Varying an antibody Fv against a sigma-70 subunit

The starting design was an antibody Fv modelled against the RNA polymerase subunit sigma-70 from Planctomycetaceae, with loops from both chains resting on a largely helical surface. All structures and outcomes described here are computational predictions, and none has been checked by experiment.

Target sequence: MHFSTDGVINMNNDDNQTTETASEEHVRLIAQAQRRIYAFIFSLVGHATDADDILQETNVVLWRKRETYEPGTNYLAWAFAIARLQVLSHRSEKARKGLKFDDNLLEKIAKVASTETEQYDRRSAALQNCLQKITATQRELIARRYQPDGTVISLAADIGKTSKAVSESLRRVREKLRLCIERTLAAEARL

Starting design: VH: EVQLVQSGAEVKKPGSSVKVSCKASGGTISGYAISWVRQAPGQGLEWMGGIVPMIDRINYAQKFQGRVTITADESTSTAYMELSSLRSEDTAVYYCARGTLFDFLGFDSWGQGTLVTVSS VL: NFMLTQPHSVSESPGKTVTISCTRSSGNIALGNVYWYQQRPGSAPTTVIKRNSKRPSGVPDRFSGSIDSSSNSASLTISGLKTEDEADYYCQSSDVITGIAVFGGGTKLTVL

Co-folded model of the target and the binder:
């Protein structure tokens, strides 16, 4: 899997867990988001059994496709996009069986992602631009940390530095990227 | 920037099949949707079908149901469209077009097009 | 399925404003996002309006899009017309439940 255009960074993570893989970090993101994802699905379908089923299907996709999530972007926006796709698939199946739809529900589905979609798109574009503004060494450091099996401890061993030195370097790169993204988004908002 | 790069022009005989590729250069297709749109000479744009690899969802326009097969290979970042039982009216430029997870049937970029000519 | 109807052609002078309509035959225009594509002869389409009214990066602000639920239609407006705006324009919308996309028939814009 390439890190290049879909490279992913958790801007709020300080690497407190030097043995945690990027995949394990994603499990925590899924777990922390469960209540919010369920509430989102329930708001669209209005039926607890359907919402539970859709959540289960959503969780499978969140895990299987986790490398498409761009860390540093809004995790919930990405997860809600997938949940919305699963709601649409569920409604499409009911439509094939001739079940009728509430027009208010269809309007909700059409509108729910609009703010999150725009924020995610802008943030993803800003991240890609900001990645070009850090040094190639810094880009490589981030890329290696966020390979699925990447850990601070293994990266430190690979480059001949302490885990503490690598953690601090990653923290500084993430902070530099976070500030660059925020400046970029603030500049776009003034236009 | 991700660019959609399609396979080259093809000349085919009636009754045969064509398979057109669409590669996402500099990125992946996993976070996107890929649709296929054709344009016969002097005619408008016609949606044929699309795939959302994230959730393995594939839809076809009714006109092409049974003749078109759309697939994706996420490991190579390439989508494919295969059209079978070709007729002369299938002569067209075939485009791939990219949607997002957030709007999978709205297209934010287009491949360069692949001319398929069906003649005897 | 539904259809999207556009005028076959429109023309207007440089510097003026043109509006291209796109009327949805059934269902509600507000329930599917409307996209507008520009296509010059021999070229692939390019997206000039996404999600009803948003401009992709690089599209001049003289291009604008809107929808009108009362007439069940979308509009592309190009102000300050330039000769390079001469092209075919397609609207497109979708039914996200059934997973289909529908293009309008296209409008040839002539800048005289």
């Amino acid at each position: 899997m390439h890190f290049s255009t879909d490279g992913v960074i958790n801007m709020n993570n300080d690497d407190n867990q030097t043995t945690e893989t990027a995949s394990e970090e994603h499990v925590r993101l899924i777990a922390q988001a469960q209540r919010r994802i369920y509430a989102f699905i329930f708001s669209l379908v209005g039926h607890a059994t359907d919402a539970d089923d859709i959540l289960q299907e959503t969780n499978v996709v969140l895990w299987r496709k986790r490398e498409t999530y761009e860390p540093g972007t809004n995790y919930l926006a990405w997860a809600f996009a997938i949940a919305r796709l699963q709601v649409l698939s569920h409604r499409s199946e009911k439509a094939r069986k001739g079940l009728k739809f509430d027009d208010n529900l269809l309007e909700k589905i059409a509108k729910v992602a609009s703010t999150e979609t725009e924020q995610y798109d802008r943030r993803s574009a800003a991240l890609q631009n900001c990645l070009q503004k850090i040094t190639a060494t810094q880009r490589e450091l981030i890329a290696r940390r966020y390979q699925p099996d990447g850990t601070v401890i293994s990266l430190a061993a690979d480059i001949g530095k302490t885990s503490k030195a690598v953690s601090e370097s990653l923290r500084r790169v993430r902070e530099k990227l976070r500030l660059c993204i925020e400046r970029t988004l603030a500049a776009e908002a003034r236009l | 920037e991700v660019q959609l790069v399609q396979s080259g022009a093809e000349v085919k005989k009636p009754g045969s099949s064509v398979k057109v590729s669409c590669k996402a250069s500099g990125g992946t297709i996993s976070g996107y949707a890929i649709s296929w749109v054709r344009q016969a000479p002097g005619q408008g744009l016609e949606w044929m079908g699309g795939i959302v690899p994230m959730i393995d969802r594939i839809n076809y326009a009714q006109k092409f149901q049974g003749r078109v097969t759309i697939t994706a290979d996420e490991s190579t970042s390439t989508a494919y469209m295969e059209l079978s039982s070709l007729r002369s009216e299938d002569t067209a430029v075939y485009y791939c077009a990219r949607g997002t997870l957030f709007d999978f049937l709205g297209f934010d970029s287009w491949g360069q097009g692949t001319l398929v000519t069906v003649s005897s | 399925n539904f259809m999207l109807t556009q005028p076959h052609s429109v023309s207007e002078s440089p510097g003026k404003t043109v509006t291209i309509s796109c009327t949805r035959s059934s269902g509600n225009i507000a329930l599917g996002n409307v996209y507008w594509y520009q296509q010059r002869p021999g070229s692939a389409p390019t997206t000039v309006i996404k999600r009803n009214s948003k401009r992709p990066s690089g599209v001049p602000d003289r291009f604008s899009g809107s929808i009108d639920s009362s007439s069940n239609s979308a509009s592309l407006t190009i102000s300050g017309l330039k000769t390079e705006d001469e092209a075919d324009y397609y609207c497109q919308s979708s039914d996200v439940i059934t997973g289909i996309a529908v293009f309008g028939g296209g409008t040839k814009l002539t800048v005289l």

Binder residues carry the prefix H: for the heavy chain or L: for the light chain, and unprefixed residues belong to the target. Numbering runs sequentially along each chain.

In the second heavy loop, H:Met54 and H:Ile55 covered a hydrophobic patch formed by Val61, Ile82 and Leu85. The third heavy loop also reached Leu85, through H:Leu101 and H:Phe104. The light chain extended the interface, with L:Val96 against Leu88 and L:Ile97 against Arg91 and Leu106. This was the first working design, the running best on which each variant was built and against which it was judged.

Round 1 introduced H:F102N, which was predicted to weaken binding greatly. H:Phe102 had lain against Ala81, Thr117 and Tyr120 while its backbone hydrogen-bonded to Arg84. The variant had no reliable pose. Asparagine is smaller and more polar, so the interface as it then stood may have depended on the ring's packing.

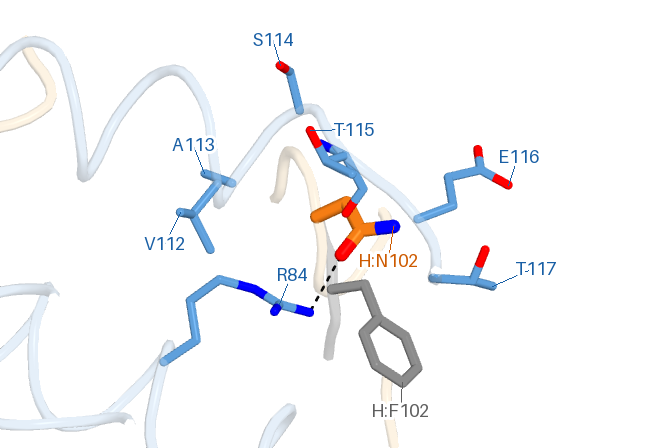
H:F102N near Arg84 and Val112 to Thr117, with the old side chain gray, the new one orange and target residues blue. Only one of the repeated predictions is pictured each time, with dashes for its possible hydrogen bonds; some don't hold up in repeat predictions, and the text doesn't count them.

Round 2 tried H:T28A/H:F102N, and predicted binding was again severely impaired. H:Thr28, in the first heavy loop, had touched Asp6. No dependable complex emerged, so shortening it to alanine did not compensate for the change at H:Phe102.

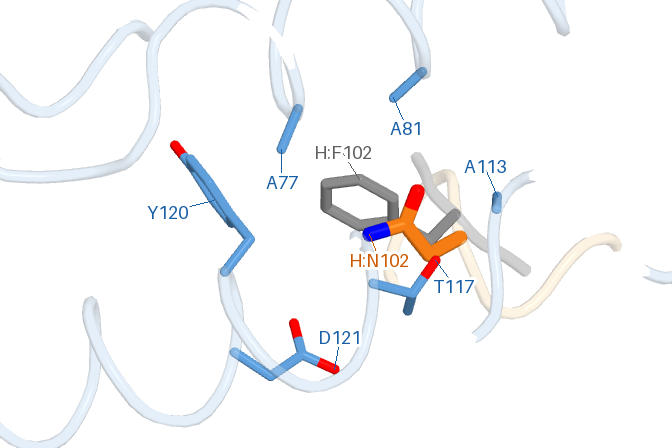
H:F102N from this variant, laid onto the earlier pose near Ala81, Thr117 and Tyr120.

In round 3, H:M54Y/H:I55L was predicted to weaken binding sharply. H:Met54 had fitted among Val61, Lys65, Thr68 and Ile82, with H:Ile55 against Val61 and Leu85. A rigid tyrosine ring may not fit where flexible methionine did, and leucine branches differently from isoleucine. The variant could not be placed with confidence, however, and neither mutation could be blamed alone.

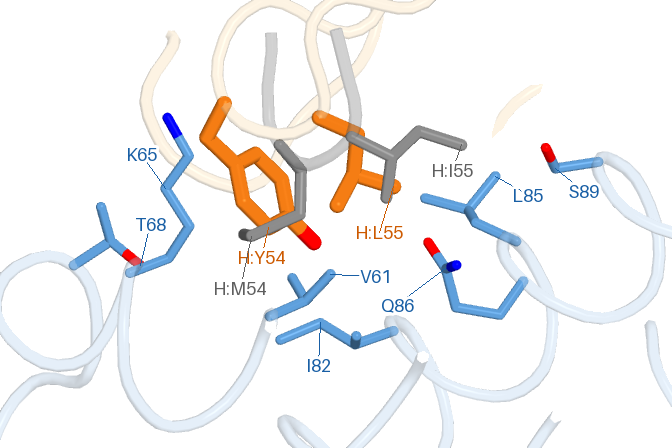
H:M54Y/H:I55L among Val61, Lys65, Thr68, Ile82 and Leu85.

Round 4 combined H:I55L/H:F102G, which was predicted to impair binding heavily. Leucine reshaped the side chain facing Val61 and Leu85, while glycine removed the ring beside Ala81 and Tyr120 and probably loosened the loop. Either could have contributed to the lack of a credible pose, and the starting design was retained.

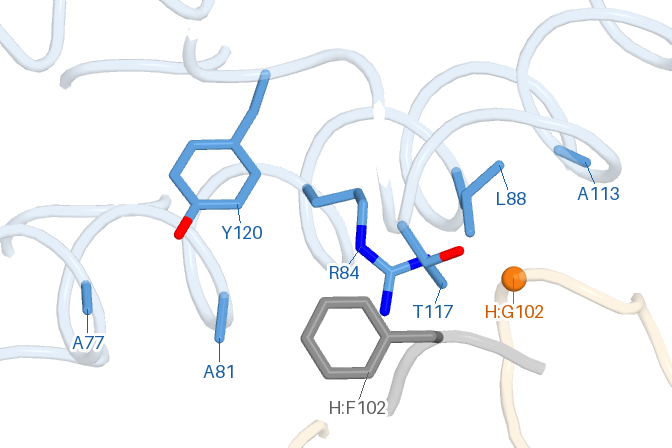
H:F102G beside Ala81, Arg84, Thr117 and Tyr120.

Round 5 made H:G31N, which was predicted to improve binding. H:Gly31 had made no consistent contact, whereas H:Asn31 rested against Thr68 and hydrogen-bonded both to its backbone and to Trp78. The short amide, able to donate and accept hydrogen bonds, apparently anchored the first heavy loop. H:Ser30 also met Thr68 as H:Met54 lost that contact, and H:Leu101 reached Ala81. This variant became the working design.

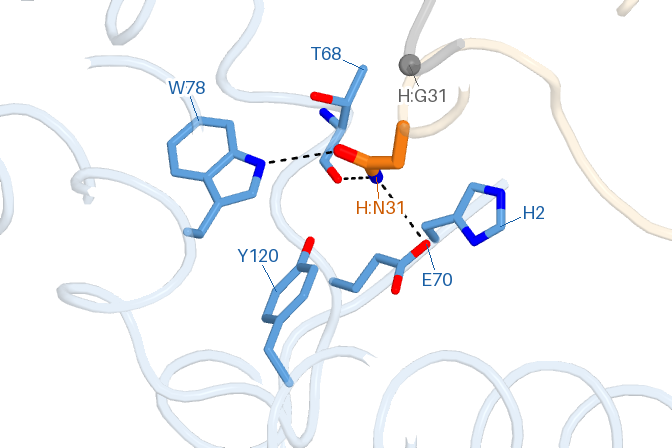
H:G31N with Thr68, Glu70 and Trp78.

With H:I55Q/L:R51N in round 6, binding was predicted to weaken greatly. In the working design, H:Ile55 lay against Val61, Leu85 and Gln86, while L:Arg51 only grazed Glu118. Putting a polar amide on the hydrophobic patch seemed the likelier cause, but the mutations were not separated and the variant's pose was unresolved.

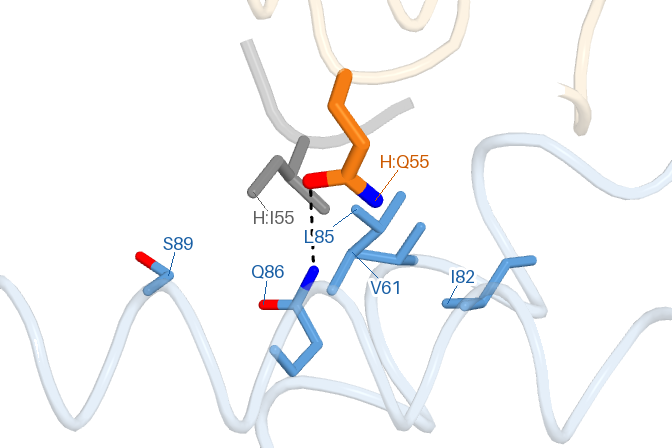
H:I55Q facing Val61, Ile82, Leu85 and Gln86.

The pair in round 7, H:S30F/H:T100Y, was predicted to impair binding severely. H:Ser30 had sat against Thr68, and H:Thr100 had brushed Asp121. Both small side chains became large aromatic ones, which may have crowded the interface or distorted the loops, although there was no trustworthy pose to confirm this.

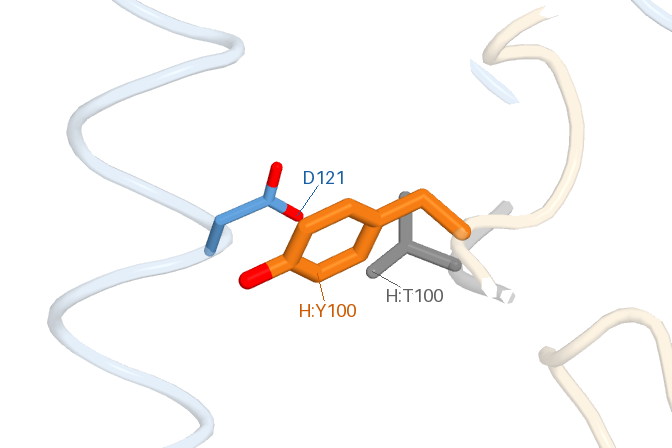
H:T100Y laid onto the earlier pose beside Asp121.

Round 8 introduced L:K54N/L:V96L and was predicted to strengthen binding. L:Lys54 had been in marginal contact with Glu118, and asparagine there found no regular partner. L:Leu96 met Leu88 as valine had, perhaps fitting more snugly through its longer hydrophobic side chain. Elsewhere, H:Met54 gained packing against Leu85, and H:Phe102 against Arg84. The credit belonged to the pair, and both mutations entered the working design.

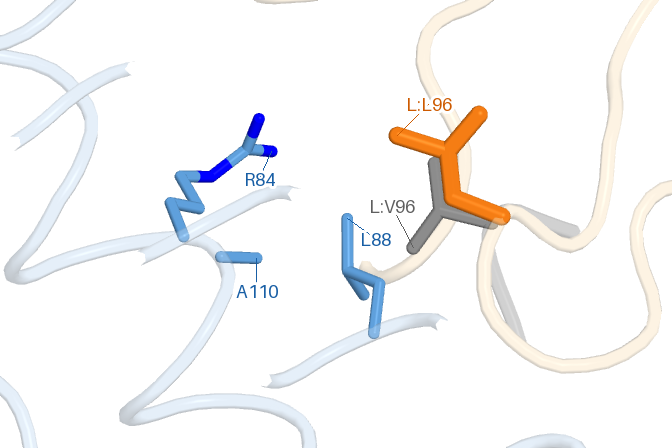
L:V96L near Arg84, Leu88 and Ala110.

In round 9, H:T28V left predicted binding essentially unchanged. H:Thr28 had by then been resting on Thr5, whereas valine only skimmed Thr68. The contact near the target's amino terminus thus seemed to matter little, and the mutation was not kept.

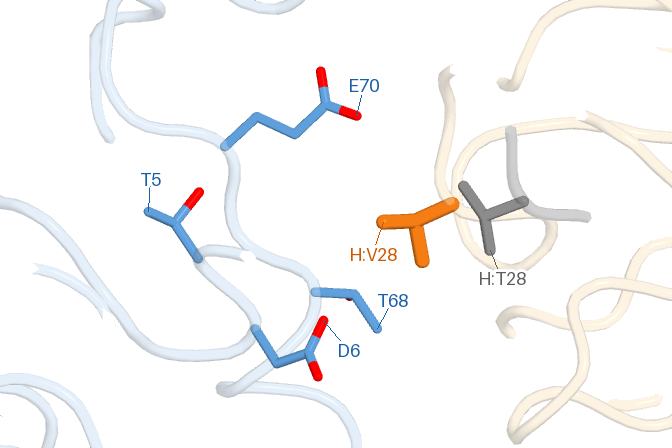
H:T28V with Thr5, Asp6, Thr68 and Glu70.

Round 10 tested L:T98I, with no appreciable effect on predicted binding. L:Thr98 had lightly touched Ser92, and isoleucine added only a glancing contact with Ala95. The extra hydrophobic surface probably remained mostly unburied, and the working design kept its threonine.

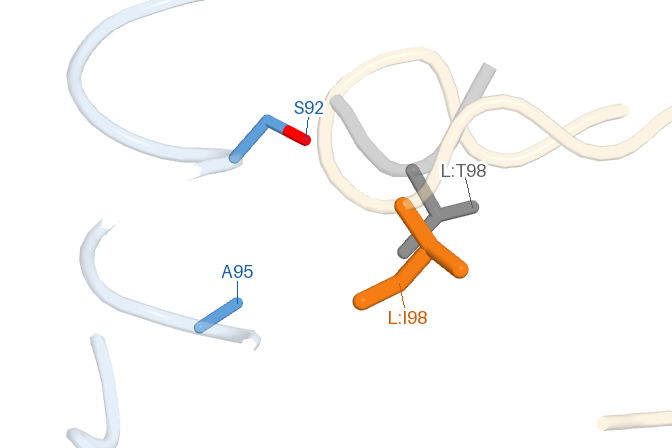
L:T98I beside Ser92 and Ala95.

Round 11 paired H:I55S/H:F102W, which was predicted to weaken binding. H:Trp102 kept the backbone hydrogen bond to Arg84 and spread over a broader surface, including Phe40, Phe80, Ala81 and Val112. H:Phe104 also gained contact with Leu88, and L:Arg51 with Ser114. H:Ser55, however, retained Leu85 but lost Val61 and Gln86. That loss may have outweighed the gains, or tryptophan may have carried its own cost. A wider contact surface did not guarantee a better design.

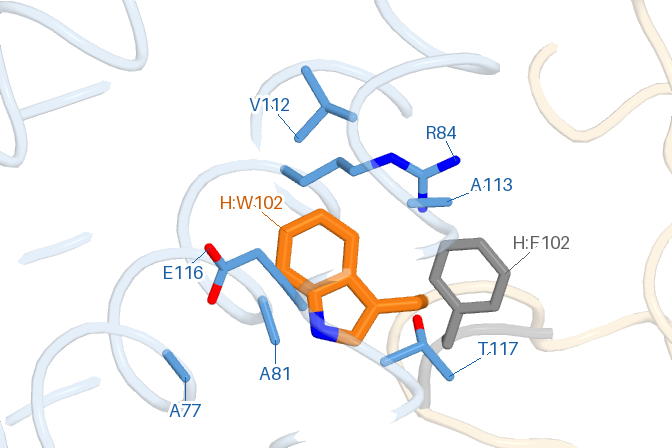
H:F102W among Ala81, Arg84, Val112, Ala113, Glu116 and Thr117.

Round 12 combined H:F102N/L:T98I, and binding was predicted to improve. H:Asn102 preserved the backbone hydrogen bond to Arg84 but gave up the ring's packing against Arg84, Ser114 and Thr117. L:Ile98 again only brushed Ser92 and Ala95, and the binder shifted on the target. Both mutations were carried forward.

Because L:T98I alone had been neutral on the same working design, the gain pointed to H:F102N, at least in its company. Yet H:F102N had been very damaging in round 1. The mutations kept since then may have secured the interface enough for it to do without the ring and settle differently, although the contacts alone did not explain the improvement.

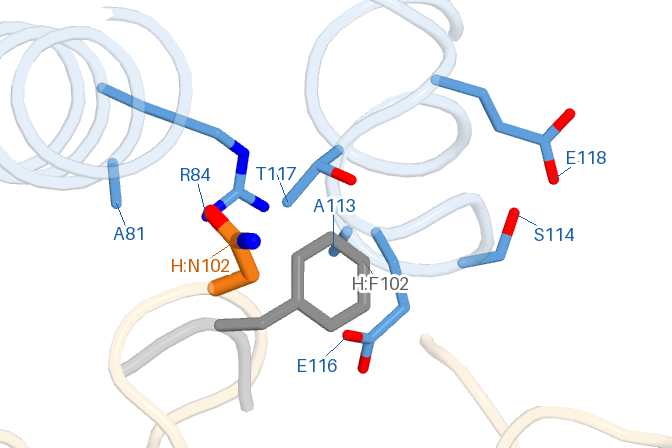
H:F102N near Ala81, Arg84, Ser114 and Thr117.

In round 13, H:S30L/L:I97Q was predicted to impair binding greatly. H:Ser30 had adjoined Thr68, and L:Ile97 had nestled against Arg91, Phe101 and Leu106, with its backbone hydrogen-bonded to Ser92. The variant had no convincing pose. Extra bulk beside Thr68, a polar amide in a largely hydrophobic site, or both could have been responsible.

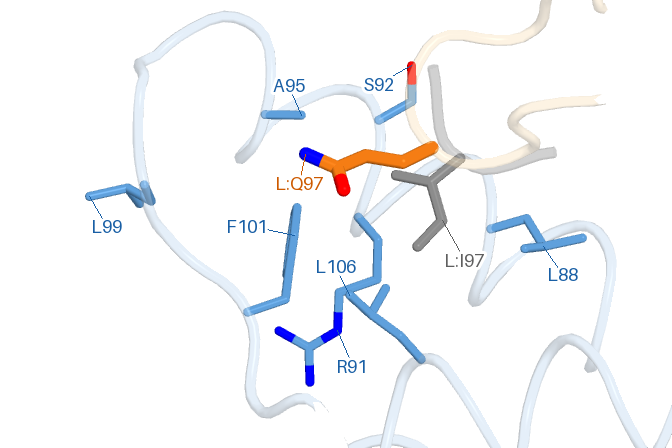
L:I97Q laid onto the earlier pose among Arg91, Ser92, Phe101 and Leu106.

Round 14 tried H:I55H/L:I97L, and predicted binding weakened sharply. H:His55 kept Val61 and Leu85, added Ile82 and Gln86, and hydrogen-bonded to the latter. L:Leu97 held Arg91, Phe101 and the backbone bond to Ser92, but leaned on Ser92 in place of Leu106. H:Arg57 lost its own hydrogen bond to Ser92. These losses, or the cost of burying a polar histidine, may have mattered, though the contacts did not fully account for so large an effect.

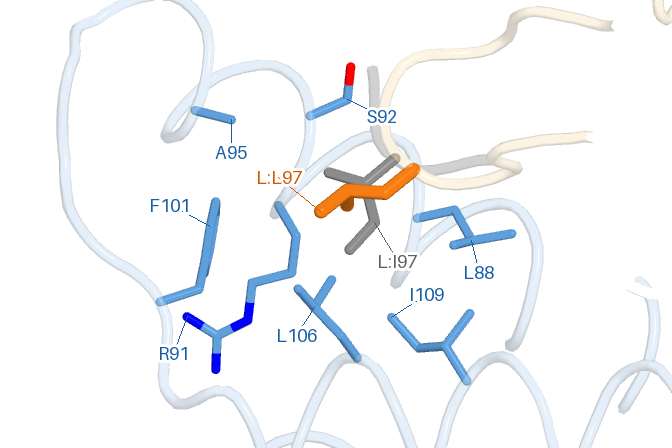
L:I97L with Arg91, Ser92, Phe101 and Leu106.

The mutations of round 15, H:L101V/H:D103P, were predicted to impair binding severely. H:Leu101 had spanned Ala81 and Leu85, while H:Asp103 had no lasting target contact. Valine has less reach, and proline can reshape a loop without touching the target. With no reliable pose, both explanations remained tentative.

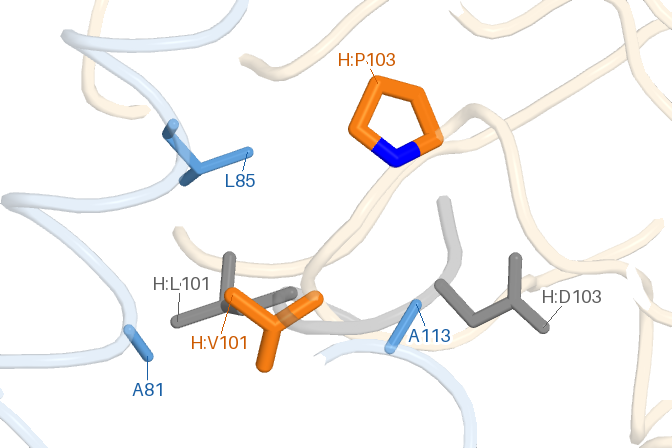
H:L101V/H:D103P laid onto the earlier pose near Ala81, Leu85 and Ala113.

Round 16 introduced H:P53E/L:I97S, which was predicted to weaken binding greatly. H:Pro53 had hydrogen-bonded to Lys65 through its backbone. In a shifted pose, H:Glu53 formed a salt bridge with Lys65, and H:Asp56 formed one with Arg64. However, L:Ser97 lost the packing and backbone bond of isoleucine, merely grazing Ser92 and Ala95. H:Asn31 also lost its bond to Trp78, and L:Leu96 left Leu88. The new charge pairs apparently could not repay these losses.

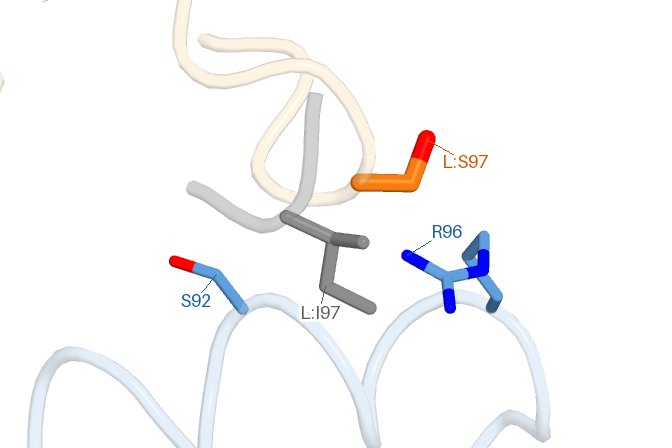
L:I97S near Ser92 and Arg96, with the old binder laid onto the new pose.

The best design overall was that of round 12, carrying H:G31N/H:F102N/L:K54N/L:V96L/L:T98I. It was predicted to bind far more strongly than the starting design, and its interface was modelled with confidence.

Final design: VH: EVQLVQSGAEVKKPGSSVKVSCKASGGTISNYAISWVRQAPGQGLEWMGGIVPMIDRINYAQKFQGRVTITADESTSTAYMELSSLRSEDTAVYYCARGTLNDFLGFDSWGQGTLVTVSS VL: NFMLTQPHSVSESPGKTVTISCTRSSGNIALGNVYWYQQRPGSAPTTVIKRNSNRPSGVPDRFSGSIDSSSNSASLTISGLKTEDEADYYCQSSDLIIGIAVFGGGTKLTVL

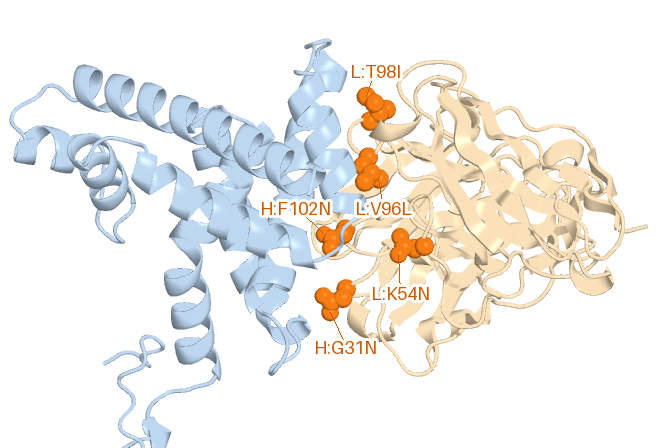
The whole final complex, with the target pale blue, the binder pale orange and side chains that differ from the start as orange spheres.

Against this target, the predictions favored a binder that covered two hydrophobic areas. On the first, H:Val52, H:Met54, H:Ile55, H:Leu101 and H:Phe104 converged on Leu85 and between them reached Val61, Ala81 and Ile82. On the second, L:Leu96 met Leu88, L:Ile97 lay against Arg91, Phe101 and Leu106, and L:Leu31 added cover on Leu106. Every variant that replaced H:Ile55 or L:Ile97 fared worse, even with leucine, although each also carried a second mutation.

Around this packing, the predictions favored short polar side chains: H:Asn31 for its bonds to Thr68 and Trp78, a small H:Ser30 beside it, and H:Asn102, with its backbone bond to Arg84, only once the other retained mutations were present. H:Pro53 and H:Glu74 held Lys65, while H:Arg57 and the backbone of L:Ile97 held Ser92. The paired mutations argued for avoiding bulk at H:Ser30, H:Met54 and H:Thr100, a shortened H:Leu101 or a proline at H:Asp103, and any trade of hydrophobic packing for new salt bridges.